Target: UPF0223 protein str0998 from Streptococcus thermophilus

Target sequence: MTKGNYSYPLDPSWSTEEITTVLHFLSQVEKAYESKVDRDQLLEAYKAFKTVVPGKASEKQLDKAFQEASGFSTYQAVRAAKAKEKGFVTLGK

Starting antibody Fv, numbered sequentially along each chain: VH: QVQLVQSGAEVKKPGASVKVSCKAFGYTLRYGYIHWVRQAPGQGLEWVGWINLYNGETNYAQKFQGRVTMTRDTSISTAYMELSRLRSDDTAVYYCARVRKTRPEDTIWGQGTMVTVSS VL: DIQMTQSPSSVSASVGDRVTIACRASESVIFFVNWYQQRPGKAPQLLIYAASYLQSGVPSRFSGSGSGTDFTLTINSLQPEDFATYYCQQSFYLPYTFGGGTKLEIK

Structure prediction before any mutation:
Amino acid sequence: MTKGNYSYPLDPSWSTEEITTVLHFLSQVEKAYESKVDRDQLLEAYKAFKTVVPGKASEKQLDKAFQEASGFSTYQAVRAAKAKEKGFVTLGK
Amino acid sequence: QVQLVQSGAEVKKPGASVKVSCKAFGYTLRYGYIHWVRQAPGQGLEWVGWINLYNGETNYAQKFQGRVTMTRDTSISTAYMELSRLRSDDTAVYYCARVRKTRPEDTIWGQGTMVTVSS
Amino acid sequence: DIQMTQSPSSVSASVGDRVTIACRASESVIFFVNWYQQRPGKAPQLLIYAASYLQSGVPSRFSGSGSGTDFTLTINSLQPEDFATYYCQQSFYLPYTFGGGTKLEIK
């Protein structure tokens, strides 16, 4: 079986919907760093992401791979969103 | 609005090198990838490689390994592709493009740079 | 490397026609297929991403479908501005690879 060489932490065994869900969540994290993202939208995307990646070990592995390639932390983005009641998450440097 | 503006056309002799620049306007080149794609006259599109703007990591198509170097200078929002040991079949328009897997709809192409290699 | 086999290589059609362009990947690329339109002397422009999503500003007469290895671009009711060359491209494996192109010409 040929293995892919790709920059994002995707599991080839995921369905189209599962991959789309994961990519949507990662895109919200990117927006938090590059501009801003609505707190509720980020948490909704995270909730959907957790249906695809329910285990903490798998989530941590995905976060590590994503952060190594992008510089963005999914953990920090979700943590920042949970700390707010409403409004936007902004993590830019 | 976001734009990628490339350096001007170049004429080179076989064996020379060429360095094409790709400057971003409307955002800073800190994140994501710059891809380089070429198109020989009358031919299709061919991927040359990419550079990761965050960490500087590169990936080149095997055909260009050892001859291409991609770099970036984030202080001036510019990416570069240098191709060495030029041959006549390297004659092509070279494009840069900003691409992201998570947001492919944000893809932006530069205008292209014609590189002509002739003896 | 993933080979993207695009067919037909050219098609002659009239304004108002429906055209379908096929693209087959040598291995599953899931839905990581983009479709580009290129007019002579211009950079390629993204039409369809993720197999089936229209880029902003692209008319609804364009549609994409497929997953795995088989993908199609459909243009309903061709307009004069649609006569161009079209490329599929996979973005799941490195190196990224393009189909050979389909030149759409006015009959």

All structures and binding effects described here are computed, and none is measured.

## Variant 1: H:Y54H

With H:Y54H, predicted binding is probably weaker (H: and L: mark the antibody's heavy and light chains; target residues have no prefix). Histidine rests against Ser70 and Gly71 as the CDR-H2 tyrosine does, but L:Phe32 loses Ile19 and Leu23, so any cost may be indirect. The starting design remains the current lead.

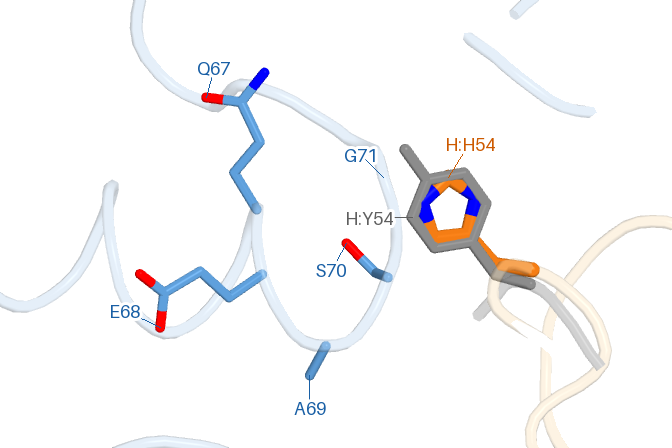
H:Y54H beside Ser70 and Gly71, with the old side chain gray, the new one orange and target residues blue. These views use one predicted model apiece and draw its polar contacts as dashes; the description keeps to bonds found in a majority of the models.

## Variant 2: H:T102L

Predicted affinity rises with H:T102L, which becomes the current lead. This CDR-H3 position gives up a hydrogen bond to Glu30 but stays against Tyr8, Ser27 and Glu30, and now reaches Leu23, Leu26 and Phe66. Covering these hydrophobic residues seems to be worth more than the polar contact.

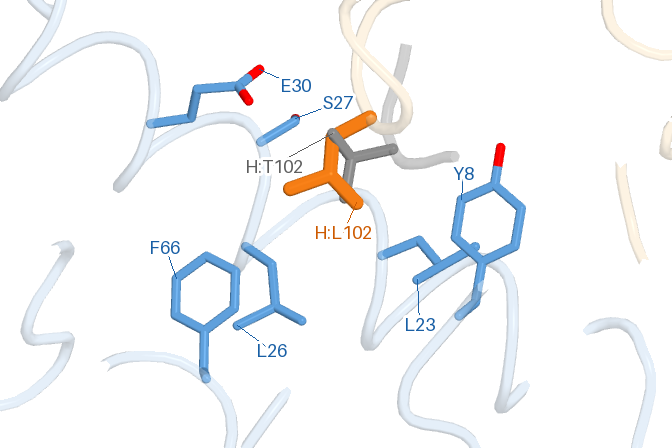
H:T102L among Tyr8, Leu23, Leu26, Glu30 and Phe66.

## Variant 3: H:K101P

H:K101P is superior by the score and is carried forward. Lysine's hydrogen bonds with Ser7 and Tyr8 give way to a proline ring lying against both. Proline restricts the backbone, so it may hold CDR-H3 in a shape that suits the target.

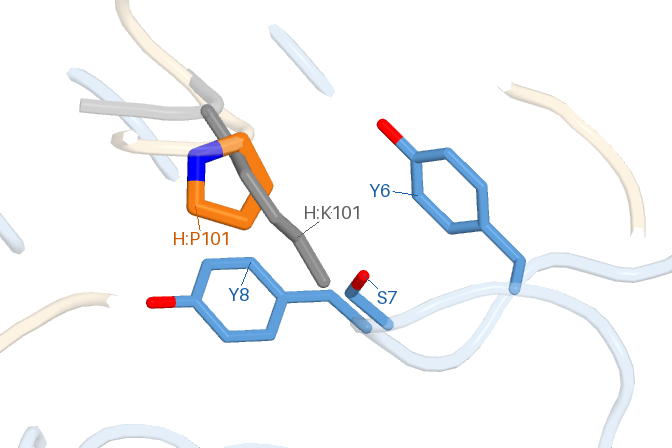
H:K101P next to Tyr6, Ser7 and Tyr8.

## Variant 4: L:F32V

L:F32V leaves predicted binding about the same and is not kept. The CDR-L1 phenylalanine covers Leu10, Ile19 and Leu23, whereas valine makes no lasting contact. The antibody shifts, bringing H:Tyr33 to Asn5 and Tyr6 and H:Trp50 to Gly4, which may offset the loss.

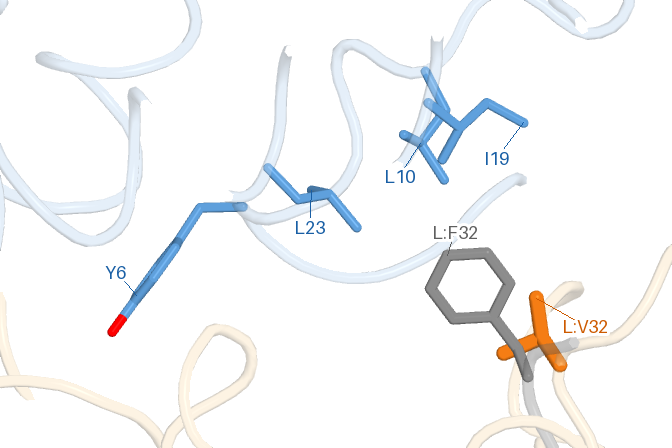
L:F32V with Leu10, Ile19 and Leu23.

## Variant 5: L:S91I

Predicted affinity falls sharply with L:S91I. The CDR-L3 serine only grazes Tyr6, yet with isoleucine the complex cannot be modelled reliably. Contacts do not explain this, though a bulkier, branched side chain may not fit within the loop.

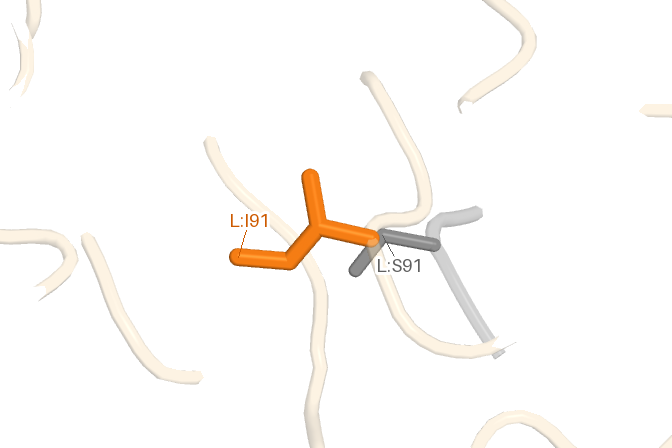
The L:S91I site, with no target residue near enough to draw.

## Variant 6: L:Y93S

L:Y93S is roughly level by the score, so the current lead stands. Tyrosine's contact with Asn5 is exchanged for serine's with Tyr6, while L:Leu94 picks up Asn5. The aromatic ring appears dispensable here.

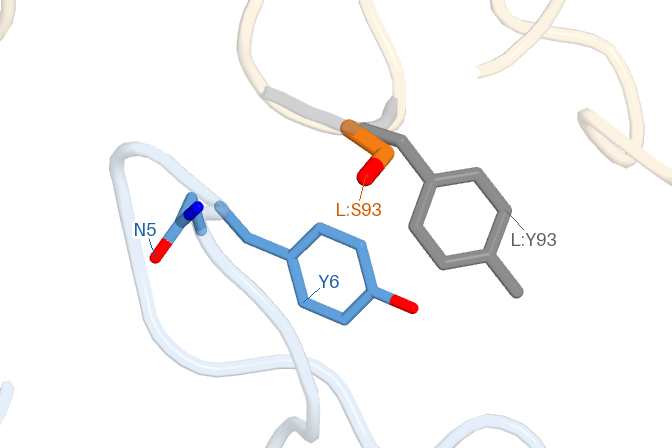
L:Y93S beside Asn5 and Tyr6.

## Variant 7: H:N55Y

With H:N55Y, predicted binding is far weaker. Asparagine hydrogen-bonds to the backbone of Glu68, and the tyrosine variant finds no dependable placement on the target. A large ring probably cannot reproduce the short amide's close approach.

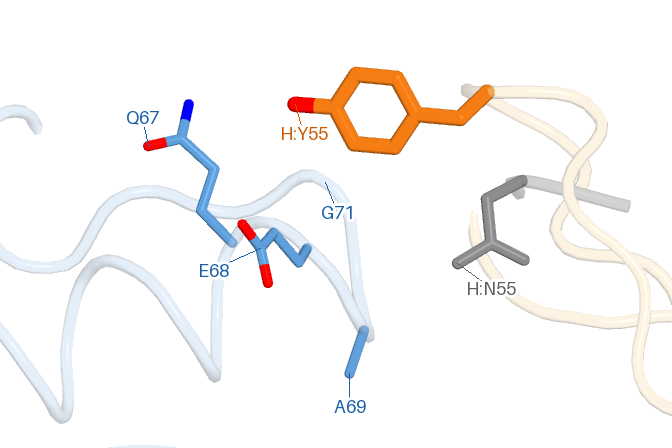
H:N55Y near Gln67, Glu68, Ala69 and Gly71.

## Variant 8: H:N52L + H:R100N + L:I30M

H:N52L + H:R100N + L:I30M is far inferior by the score. H:Leu52 touches Ala69 but cannot keep asparagine's hydrogen bond to its backbone, and H:Asn55 loses its bond to Glu68. H:Asn100 offers a hydrogen bond to Glu30 in place of salt bridges with Glu30 and Glu34. L:Met30 keeps Ile19 and adds Thr16. The polar losses plausibly dominate, but no single replacement can be blamed.

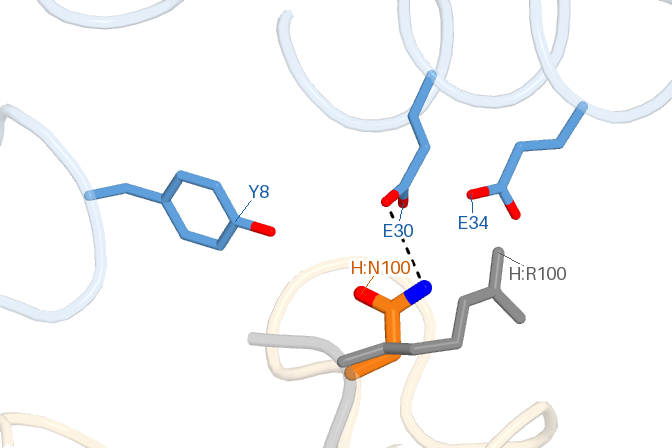
H:R100N with Tyr8, Glu30 and Glu34.

## Variant 9: L:F92R

L:F92R makes predicted affinity fall steeply. Phenylalanine lies against Tyr6, while arginine makes only a backbone hydrogen bond with Asn5. H:Tyr33 and H:Pro101 also lose Ser7 and Tyr8, respectively. A charged side chain seems a poor substitute for a hydrophobic one beside Tyr6.

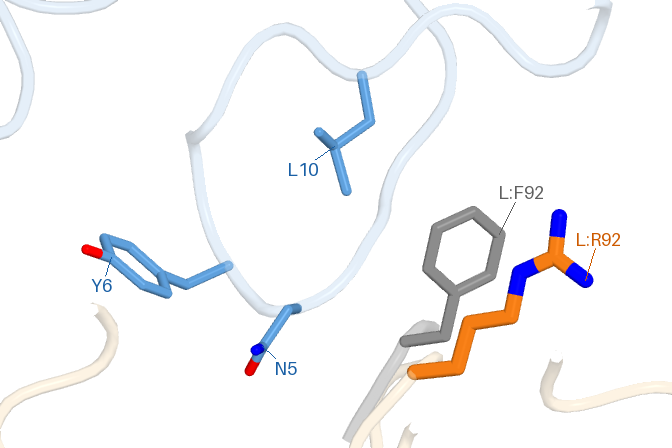
L:F92R near Asn5, Tyr6 and Leu10.

## Variant 10: H:L102V

Predicted binding is slightly stronger with H:L102V, which joins the current lead. Valine retains Leu26, Ser27, Glu30 and Phe66, and its backbone hydrogen-bonds to Tyr8 and Glu30. Neighbouring H:Pro101 gains Ser70 and Phe72. The shorter side chain may let the loop settle closer while staying hydrophobic.

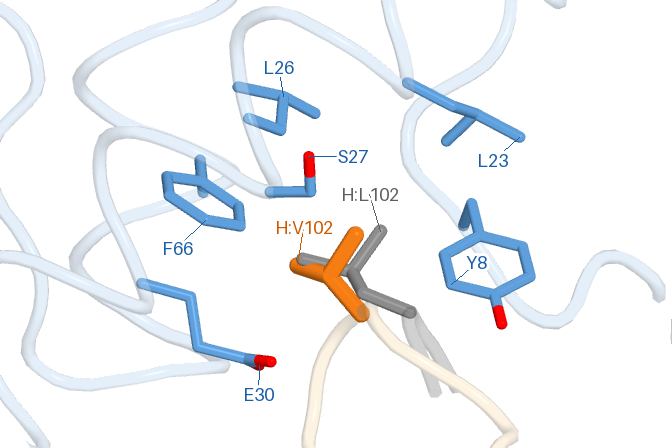
H:L102V among Tyr8, Leu26, Ser27, Glu30 and Phe66.

## Variant 11: H:R100P + H:V102T + L:F92L

H:R100P + H:V102T + L:F92L is inferior by the score. Proline removes arginine's salt bridge with Glu34, and L:Leu92 keeps Tyr6 but not Leu10. H:Thr102 hydrogen-bonds to Glu30 and lets go of Leu26, Ser27 and Phe66. That echoes the preference for a nonpolar residue in variant 2, although the replacements are not separated here.

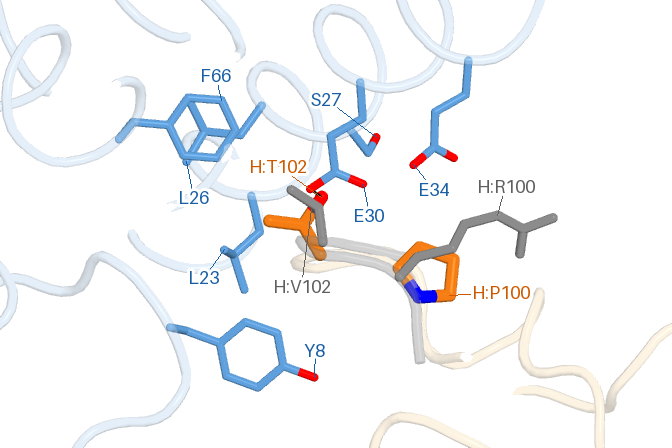
H:V102T and H:R100P with Leu26, Glu30, Glu34 and Phe66.

## Variant 12: H:N55M + H:V102Y + L:Y96K

Predicted affinity falls a long way with H:N55M + H:V102Y + L:Y96K. Methionine forfeits the hydrogen bond to the Glu68 backbone, and lysine the one to Ser7. H:Tyr102 reaches further than valine, to Pro9 and Leu23, but H:Pro101 comes off Ser70 and Phe72. Lost hydrogen bonds and a displaced loop could both contribute.

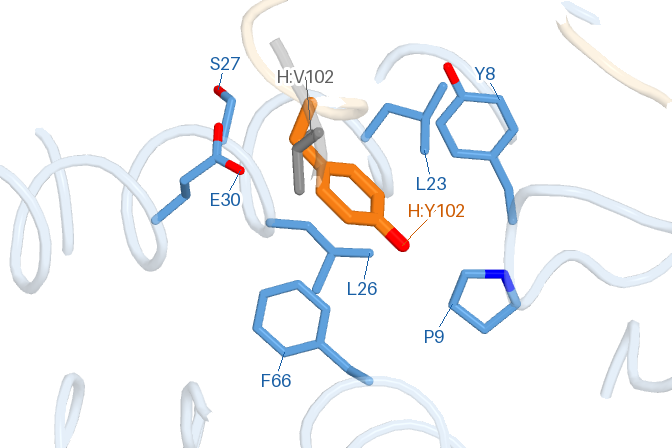
H:V102Y among Tyr8, Pro9, Leu23, Leu26 and Phe66.

## Variant 13: H:Y54R + L:F32V + L:Y93H

For H:Y54R + L:F32V + L:Y93H, predicted binding is much weaker, and no trustworthy complex emerges. In the current lead, H:Tyr54 covers Glu68, Ser70 and Gly71, L:Phe32 covers Tyr8, Leu10, Ile19 and Leu23, and L:Tyr93 meets Asn5 and Tyr6. Both light-chain positions tolerate a replacement in earlier variants, so the arginine or the combined loss of packing may be responsible.

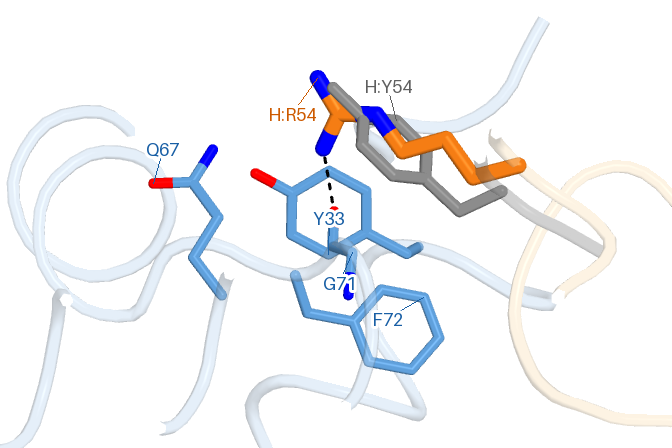
H:Y54R near Gln67, Gly71 and Phe72, with the old binder laid onto the new pose.

## Variant 14: H:Y31L + H:Y33L + L:L94Y

By the score, H:Y31L + H:Y33L + L:L94Y is far inferior. Beforehand, H:Tyr31 sits on Gly71 and Phe72, H:Tyr33 brushes Ala69, and L:Leu94 holds Asn5 through packing and a backbone hydrogen bond. The variant's placement is too uncertain to show which change matters.

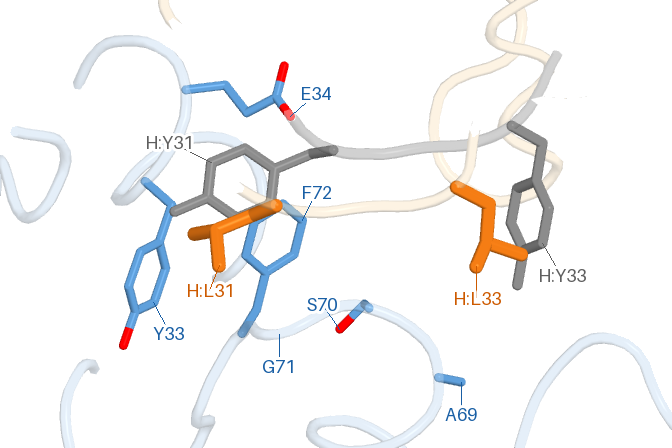
H:Y31L and H:Y33L near Ala69, Ser70, Gly71 and Phe72.

## Variant 15: H:R100P + L:F92L + L:Y96I

With H:R100P + L:F92L + L:Y96I, predicted affinity rises, and all three enter the current lead. H:Pro100 scarcely reaches Glu30, and the salt bridges from H:Arg100 and H:Arg103 disappear, but H:Tyr27 now hydrogen-bonds to Glu34. L:Leu92 keeps Tyr6 while its backbone pairing moves from Ser7 to Asn5. L:Ile96 also meets Asn5, and H:Tyr33 takes over the hydrogen bond to Ser7 from L:Tyr96.

Variant 11 shares two of these replacements, so the difference presumably comes from keeping H:Val102, adding L:Ile96, or both.

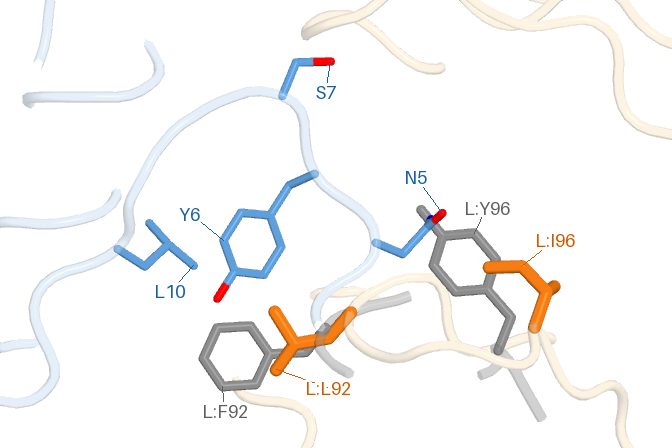
L:F92L and L:Y96I beside Asn5, Tyr6, Ser7 and Leu10.

## Variant 16: H:Y31L + H:N52W + H:V102Y

Predicted binding is weaker with H:Y31L + H:N52W + H:V102Y. H:Leu31 leaves Gly71 and Phe72 for the target's Tyr33, and H:Trp52 trades the hydrogen bond to the Ala69 backbone for contact with Ser70. H:Tyr102 adds Leu23, but the hydrogen bonds from H:Tyr27 to Glu34 and from H:Tyr33 to Ser7 are lost. The added bulk apparently does not repay these losses.

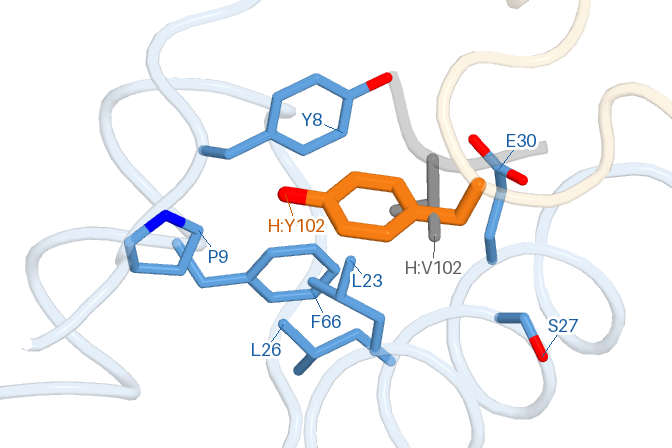
H:V102Y with Tyr8, Leu23, Leu26, Glu30 and Phe66.

## Overall design and target preferences

The best design is variant 15, far superior to the start by the score and with a confidently predicted interface. It carries H:R100P + H:K101P + H:T102V + L:F92L + L:Y96I.

Final sequence: VH: QVQLVQSGAEVKKPGASVKVSCKAFGYTLRYGYIHWVRQAPGQGLEWVGWINLYNGETNYAQKFQGRVTMTRDTSISTAYMELSRLRSDDTAVYYCARVPPVRPEDTIWGQGTMVTVSS VL: DIQMTQSPSSVSASVGDRVTIACRASESVIFFVNWYQQRPGKAPQLLIYAASYLQSGVPSRFSGSGSGTDFTLTINSLQPEDFATYYCQQSLYLPITFGGGTKLEIK

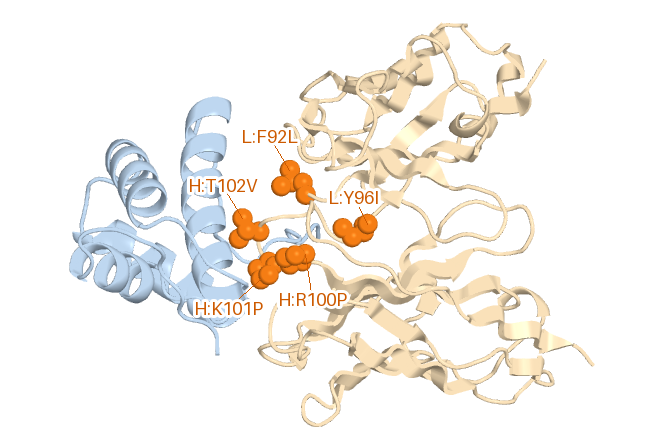
The final complex, with the target pale blue, the binder pale orange and side chains that differ from the start as orange spheres.

The predictions favor a compact hydrophobic residue at H:102, facing Tyr8, Leu26, Ser27, Glu30 and Phe66. Leucine outperforms threonine there, and valine is slightly ahead of leucine. Tyrosine appears only in inferior combinations, despite touching more of the target. Proline is favored over lysine at H:101, and the salt bridges of H:Arg100 can be given up in a suitable combination.

Along the target's Glu68 to Phe72 stretch, the favored designs keep asparagines at H:52 and H:55 for hydrogen bonds to the backbone, and tyrosines at H:31 and H:54 for packing. In the light chain, hydrophobic residues at L:92, L:94 and L:96 line the segment from Lys3 to Tyr6. L:30 to L:32 cover the patch around Ile19 and Leu23, though L:32, like L:93, tolerates a smaller residue when changed alone. The predictions argue most clearly against isoleucine in place of the small L:Ser91, a bulky ring at H:55, and arginine at L:92.